Side-chain recognition between a minibinder and a four helix bundle

The target, a four helix bundle protein from Bacteroidota: MIREAEHAESKNDFIHKFAIAQKEANETIYWLELLKATDYLNEKEFGNINNNAITILKLITSIIKNTKSQVMAKQVLS

The starting binder, 79 residues in three helices: MSEKTEERIEILKAMKKGNNPVTSTEDRKILEQLGNLIEVLAIIIEHLKENGYSEEDIDKVRNFLDSIRRLAERIKKPL

Here is the predicted structure of the unmutated complex.
Amino acid sequence: MIREAEHAESKNDFIHKFAIAQKEANETIYWLELLKATDYLNEKEFGNINNNAITILKLITSIIKNTKSQVMAKQVLS
Amino acid sequence: MSEKTEERIEILKAMKKGNNPVTSTEDRKILEQLGNLIEVLAIIIEHLKENGYSEEDIDKVRNFLDSIRRLAERIKKPL
């Protein structure tokens, strides 16, 4: 049925995990750029992975924003 | 350039020059980073499923996860 209190605690935990994912994805993008610059990855390999990473970062950022808004709205912390 | 950037460049040079997947500390740093990302992406996929996100969004995360897994395996394998 309704699990509003459980959802708030679970959403805060996922916000933390998404922030970790955001950090790890950014670090990985930096590694990908270095791997391309040193010819370990060619342009095509880099492009495929890098485009996926950027897409995921945008998705993670949107999820974090939406989840934070849901938590704040329920708590009404003025 | 930052010290972090210079360190990463040296790790990549060692990997490329030697064709050796095990120069201990440097390879370990890259593999640890990729492993951490793989773990968190798997958690995110489950979150998206549980919260009714589209299969399109879930597939985007799966594709990235698969790409990172393949990269990690490539780095681990001896040449």

The site is largely helical. At one end lie the target's F14, F18, L59 and I63. The middle holds its small A21, A25 and T28, with E24 and I56 to either side. At the other end are its Y30, W31, L34 and L35, and a loop bearing D39, Y40 and L41. All structures and outcomes here are computed, so each verdict reflects a modelled interface and no experiment.

Trial 1. The swaps are I30→H + R74→E. Binder I30 lies against target W31, while binder R74 packs on target Y40, hydrogen-bonds to its backbone and forms a salt bridge with target E45. The pair ranks lower than the starting design, which remains the incumbent. H30 still meets the tryptophan, but E74 finds no lasting partner. Charge reversal beside a glutamate is the likelier cost, though the histidine may contribute.

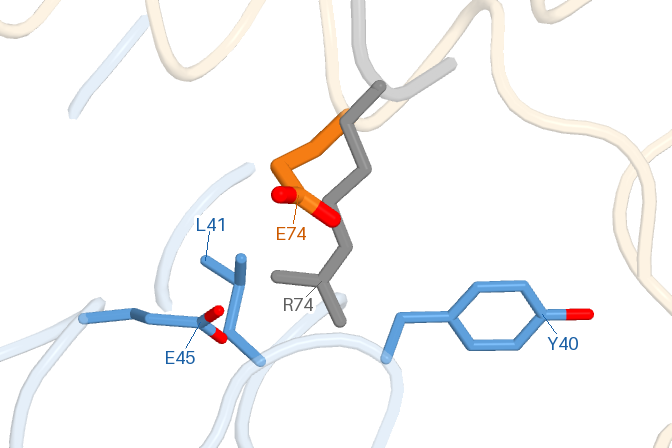
R74→E near target Y40, L41 and E45, with the old side chain gray, the new one orange and target residues blue. Dashes in these pictures mark polar contacts in a single prediction; only those that persist from model to model count as bonds in the text.

Trial 2. In M15→F + K60→L + L71→R, the outgoing residues touch target Y40, T55 and L35, respectively. The combination is predicted to be severely damaging and is dropped. No reliable pose emerges, so no new contacts can be read. Placing a charged arginine against a leucine is one plausible cause among the three changes.

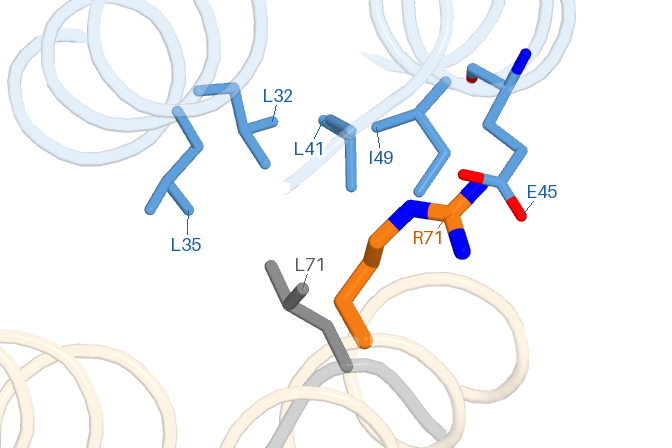
L71→R amid target L32, L35, L41, E45 and I49.

Trial 3. R8→Y + K60→V replaces an arginine lying across target Y30, W31 and L34 and a lysine resting on target T55. The result is computed to be unfavorable, and the incumbent stands. Y8 keeps the same partners and V60 adds target I56, but binder I43 leaves target K17 and binder S67 loses its hydrogen bond to target N52. These indirect losses may outweigh the local gain.

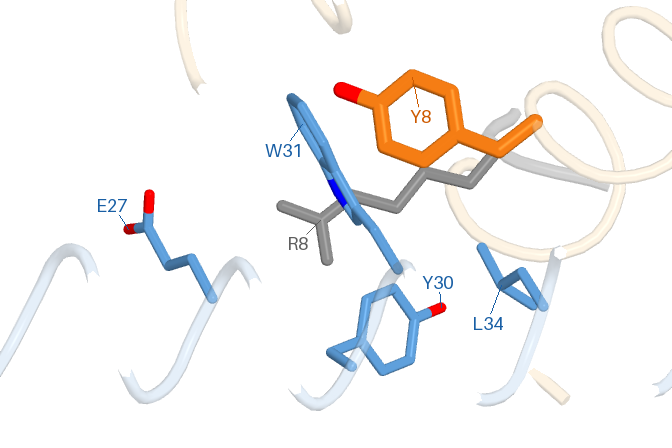
R8→Y beside target Y30, W31 and L34.

Trial 4. Y53→F removes a hydroxyl from a binder loop residue that packs on target I63. It ranks higher and becomes the incumbent. F53 keeps that contact, while binder V40 gains target I20 and E24, and binder Q33 gains target W31; a hydrogen bond from binder T5 to target Y30 is lost. A purely nonpolar ring probably suits the isoleucine better, and may let the neighboring helix settle differently.

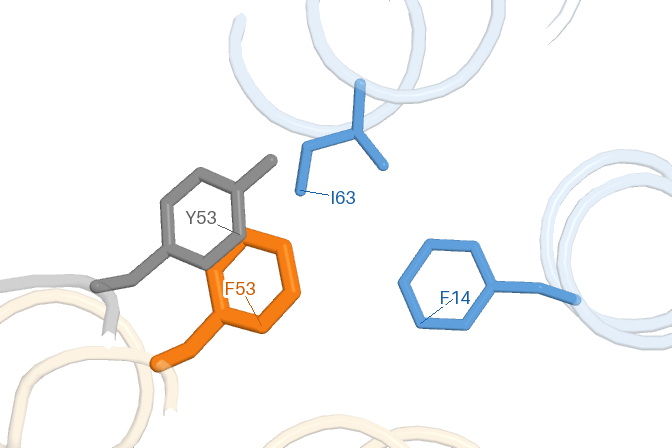
Y53→F near target F14 and I63.

Trial 5. Next comes F64→Y + L71→F + L79→G. Binder F64 covers target N52, A53 and I56, binder L71 touches target L35 and I49, and the terminal L79 has no stable contact. The design ranks far lower and is set aside. Both new rings reach further, Y64 to target A25 and F71 to target L32 and L41, while binder Q33 and V40 lose their contacts with target W31 and E24. Extra bulk on the third helix may displace the second.

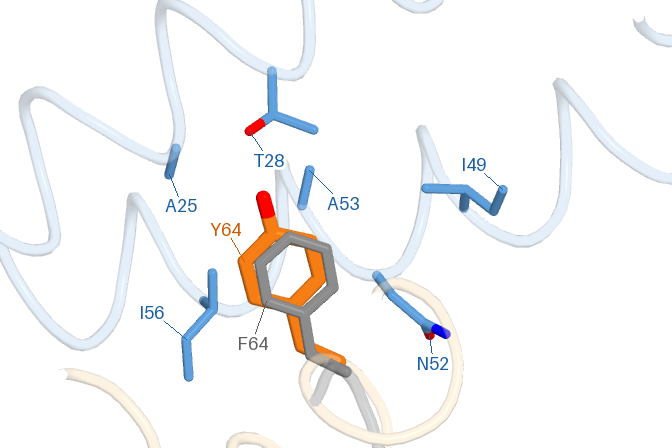
F64→Y among target A25, T28, N52, A53 and I56.

Trial 6. K4→V + P78→E alters two residues near the binder's ends, neither in sustained contact with the target. The pair is computed to be strongly unfavorable and is not kept. V4 stays unengaged, E78 packs on target Y40, and binder V40 slips off target E24. These modest changes do not explain so large a drop.

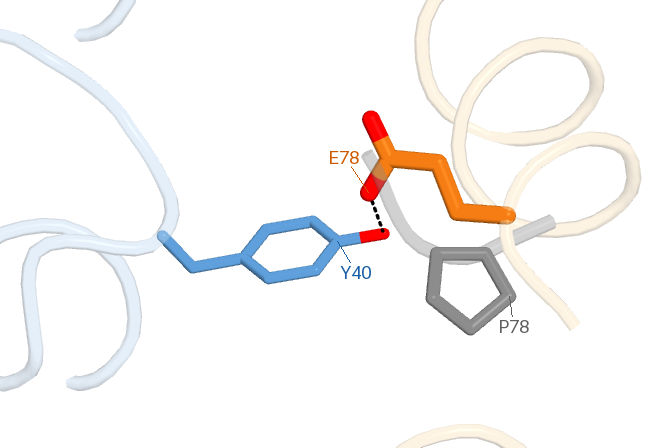
P78→E next to target Y40.

Trial 7. L34→F + L37→I changes the middle of the second helix, where binder L34 only grazes target T28 and binder L37 sits on target E24, A25 and T28. The pair is predicted to be advantageous, and both swaps enter the incumbent. F34 packs on target T28 and L35, while I37 keeps E24 and A25 but gives up T28. Binder I68 now reaches that threonine too. The ring may fill spare room as its neighbor makes way, although neither swap is tested alone.

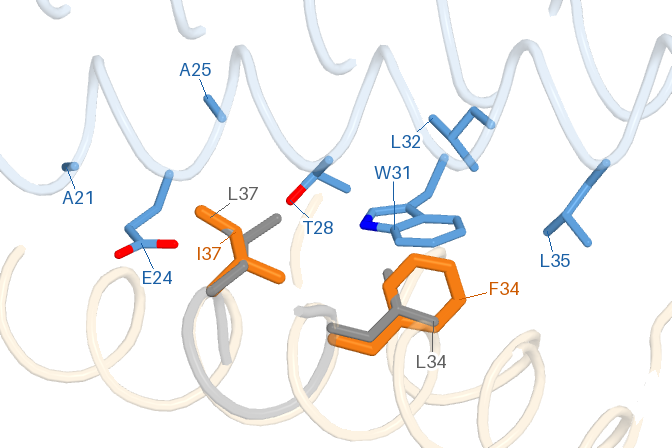
L34→F + L37→I facing target E24, A25, T28 and L35.

Trial 8. With L12→F + I44→L, the residues replaced are a leucine on target L34 and T38 and an isoleucine on target F18 and A21. This variant ranks below the incumbent and is discarded. F12 trades target L34 for L35, and L44 trades target A21 for I60. Binder R8, V40 and I43 also lose packing, which suggests that shape matters here even when the chemistry stays hydrophobic.

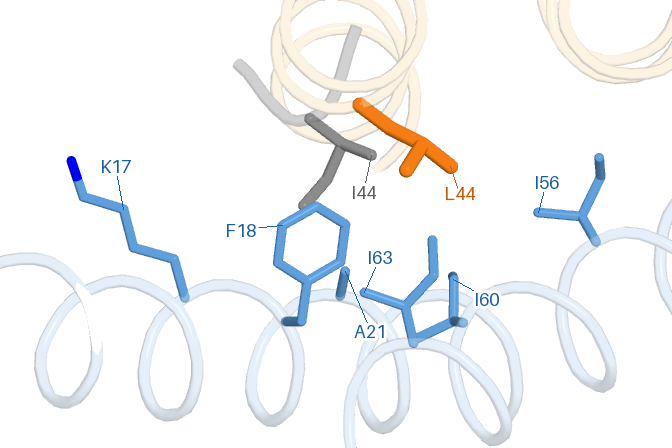
I44→L near target F18, A21 and I60.

Trial 9. L41→F + H47→Y enlarges two binder residues: L41 brushes target I56, and H47 packs on target F14, K17 and F18. The outcome is computed to be unfavorable, leaving the incumbent in place. F41 engages target A21, I56 and I60, and Y47 adds a hydrogen bond to target D13. However, binder F34, I43 and K60 come away from target L35, K17 and T55, respectively. The larger rings may win their contacts at the expense of the wider fit.

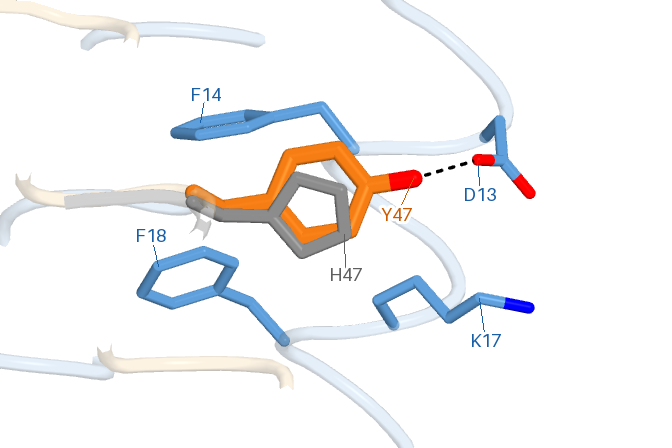
H47→Y with target D13, F14, K17 and F18.

Trial 10. I75→A shortens a side chain that packs on target Y40. The swap is predicted to be tolerated, with no real change in rank, and is not adopted. A75 hardly reaches the tyrosine, and binder I68 loses target T28. The isoleucine's contact therefore seems to contribute little.

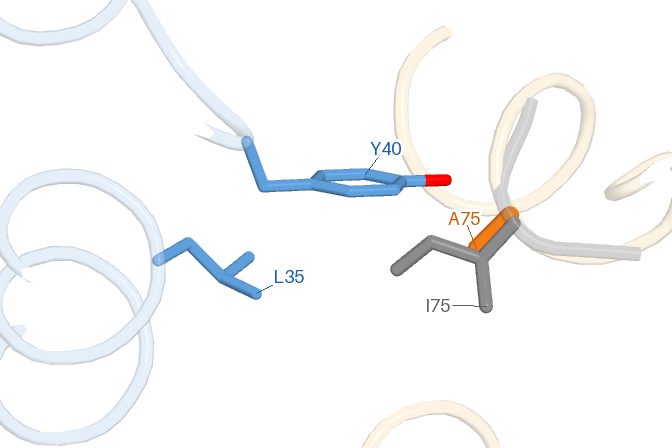
I75→A beside target L35 and Y40.

Trial 11. The set is M1→Q + K16→Y + N36→A. Binder M1 has no regular partner, K16 packs on target T38 and forms a salt bridge with target D39, and N36 skims target E24. The ranking is essentially level, so the incumbent stays. Y16 packs on target L35 and Y40, while the other two positions engage no more than before. Aromatic packing may compensate for the lost ion pair.

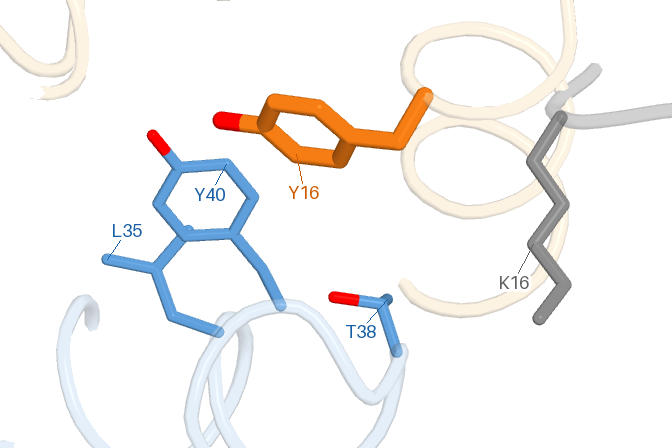
K16→Y near target L35, T38 and Y40, with the old binder laid onto the new pose.

Trial 12. In I9→L + K60→Q + F64→Y, binder I9 lightly touches target L34 and A37, K60 rests on target T55, and F64 spans target T28, I49, N52, A53 and I56. The trio is predicted to be damaging and is rejected. L9 packs on target L34, but Q60 makes only glancing contact and Y64 loses target T28 and I49. Tyrosine at 64 has now appeared in two lower-ranked designs, hinting that its hydroxyl fits poorly, though other swaps accompany it both times.

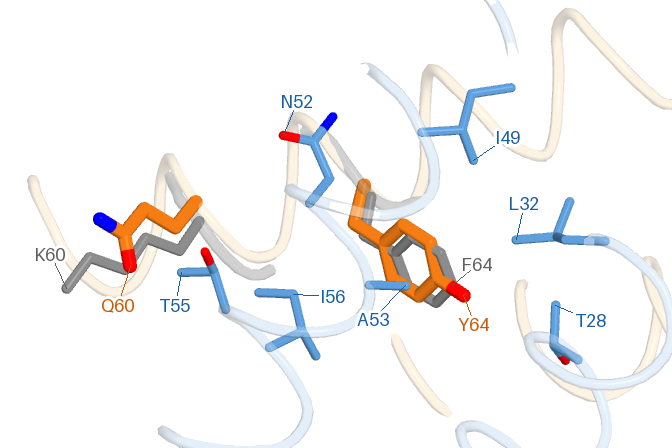
F64→Y + K60→Q against target T28, I49, N52, T55 and I56.

Trial 13. N36→T + K60→A + P78→Y replaces an asparagine at the fringe of target E24, the lysine on target T55 and a proline without a steady partner. The design ranks higher and takes over as incumbent with all three swaps. T36 packs on target E24 and Y78 on target Y40, while A60 scarcely meets the target. Binder L12 and K16 gain backbone hydrogen bonds to target Y40 and D39, though binder S67 lets go of target I49 and N52. Closer engagement of the target loop may explain the gain, which cannot be assigned to one swap.

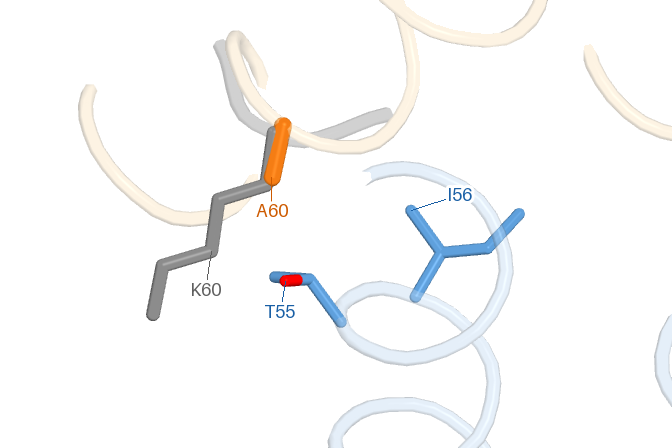
K60→A opposite target T55 and I56.

Trial 14. F34→Y adds a hydroxyl to the binder ring that packs on target T28 and L35. It is computed to be highly unfavorable, and phenylalanine is retained. The complex can no longer be modelled with confidence. Since leucine and phenylalanine both fit here, the pocket probably lacks either room or a hydrogen-bond partner for the polar tip.

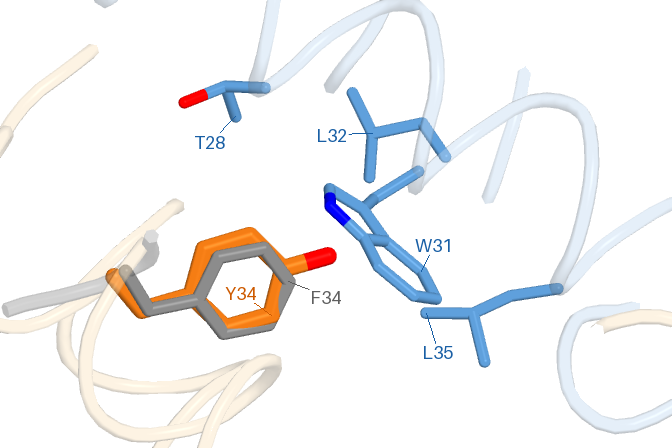
F34→Y among target T28, W31, L32 and L35.

Trial 15. A60→E + L71→Q puts polar groups in place of an alanine just short of target T55 and I56 and a leucine on target L35 and L41. The pair is predicted to be neutral and is not carried forward. E60 hydrogen-bonds to target N52 and packs on T55, while Q71 shifts to target I49. New bonds may offset the lost leucine packing, or both positions may simply be permissive.

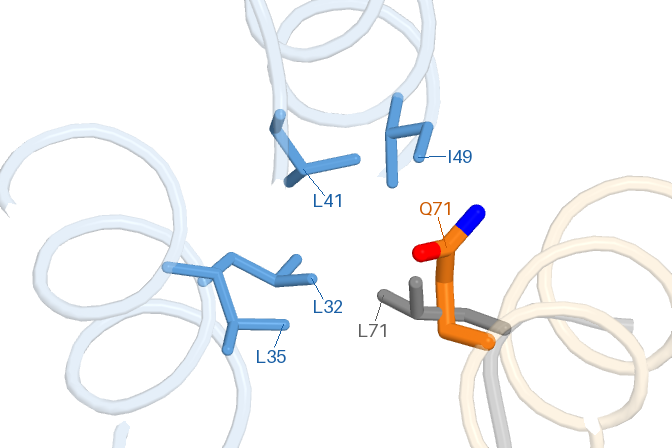
L71→Q near target L35, L41 and I49.

Trial 16. The swaps are Q33→D + D57→L + L71→V. Binder Q33 hydrogen-bonds to target E24 and T28 and packs on E27 and W31; binder D57 touches target L59, and binder L71 lies on target L35 and L41. The design ranks lower, and the incumbent holds. D33 bonds to target W31 but gives up the glutamine's hydrogen bonds and sits near the like-charged target E27. L57 keeps its predecessor's contact, and V71 falls short of firm packing. Repulsion and lost reach are both plausible costs.

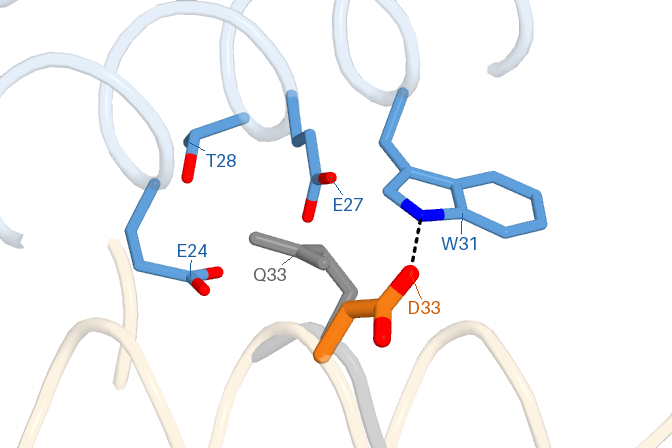
Q33→D facing target E24, E27, T28 and W31.

The best design overall comes from trial 13 and carries L34→F + N36→T + L37→I + Y53→F + K60→A + P78→Y. It ranks far above the start, with a confidently modelled interface.

Its sequence: MSEKTEERIEILKAMKKGNNPVTSTEDRKILEQFGTIIEVLAIIIEHLKENGFSEEDIDAVRNFLDSIRRLAERIKKYL

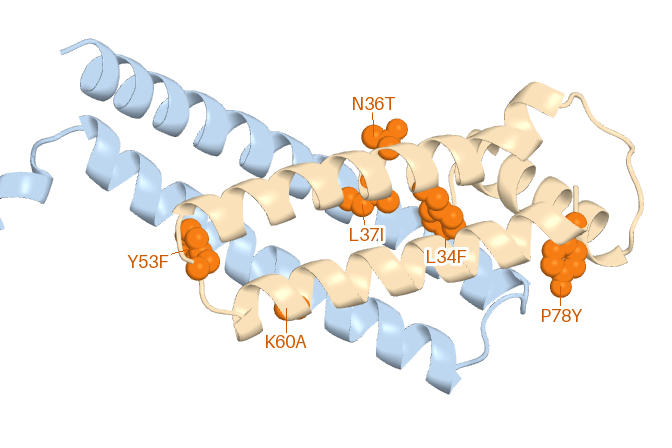
The final complex, with the target pale blue, the binder pale orange and side chains that differ from the start as orange spheres.

The predictions favor a closely fitted nonpolar face with polar contacts along its rim. The clearest preferences are for phenylalanine over tyrosine at binder 34, against target T28 and L35, and at binder 53, against target I63. Grouped swaps give weaker support for binder F64 over target A53 and I56, and for aliphatic residues at binder 12, 37, 41 and 44. At the rim, the favored design has a neutral Q33 bonding to target E24 and T28, a positive R74 paired with target E45, T36 on target E24 and Y78 on target Y40. Binder 16, 60 and 75 appear more flexible, and 71 accepts glutamine in one pairing. The models argue against acids facing target E27 or E45, a hydroxyl at binder 34, and larger rings that add local contacts while loosening the rest of the interface.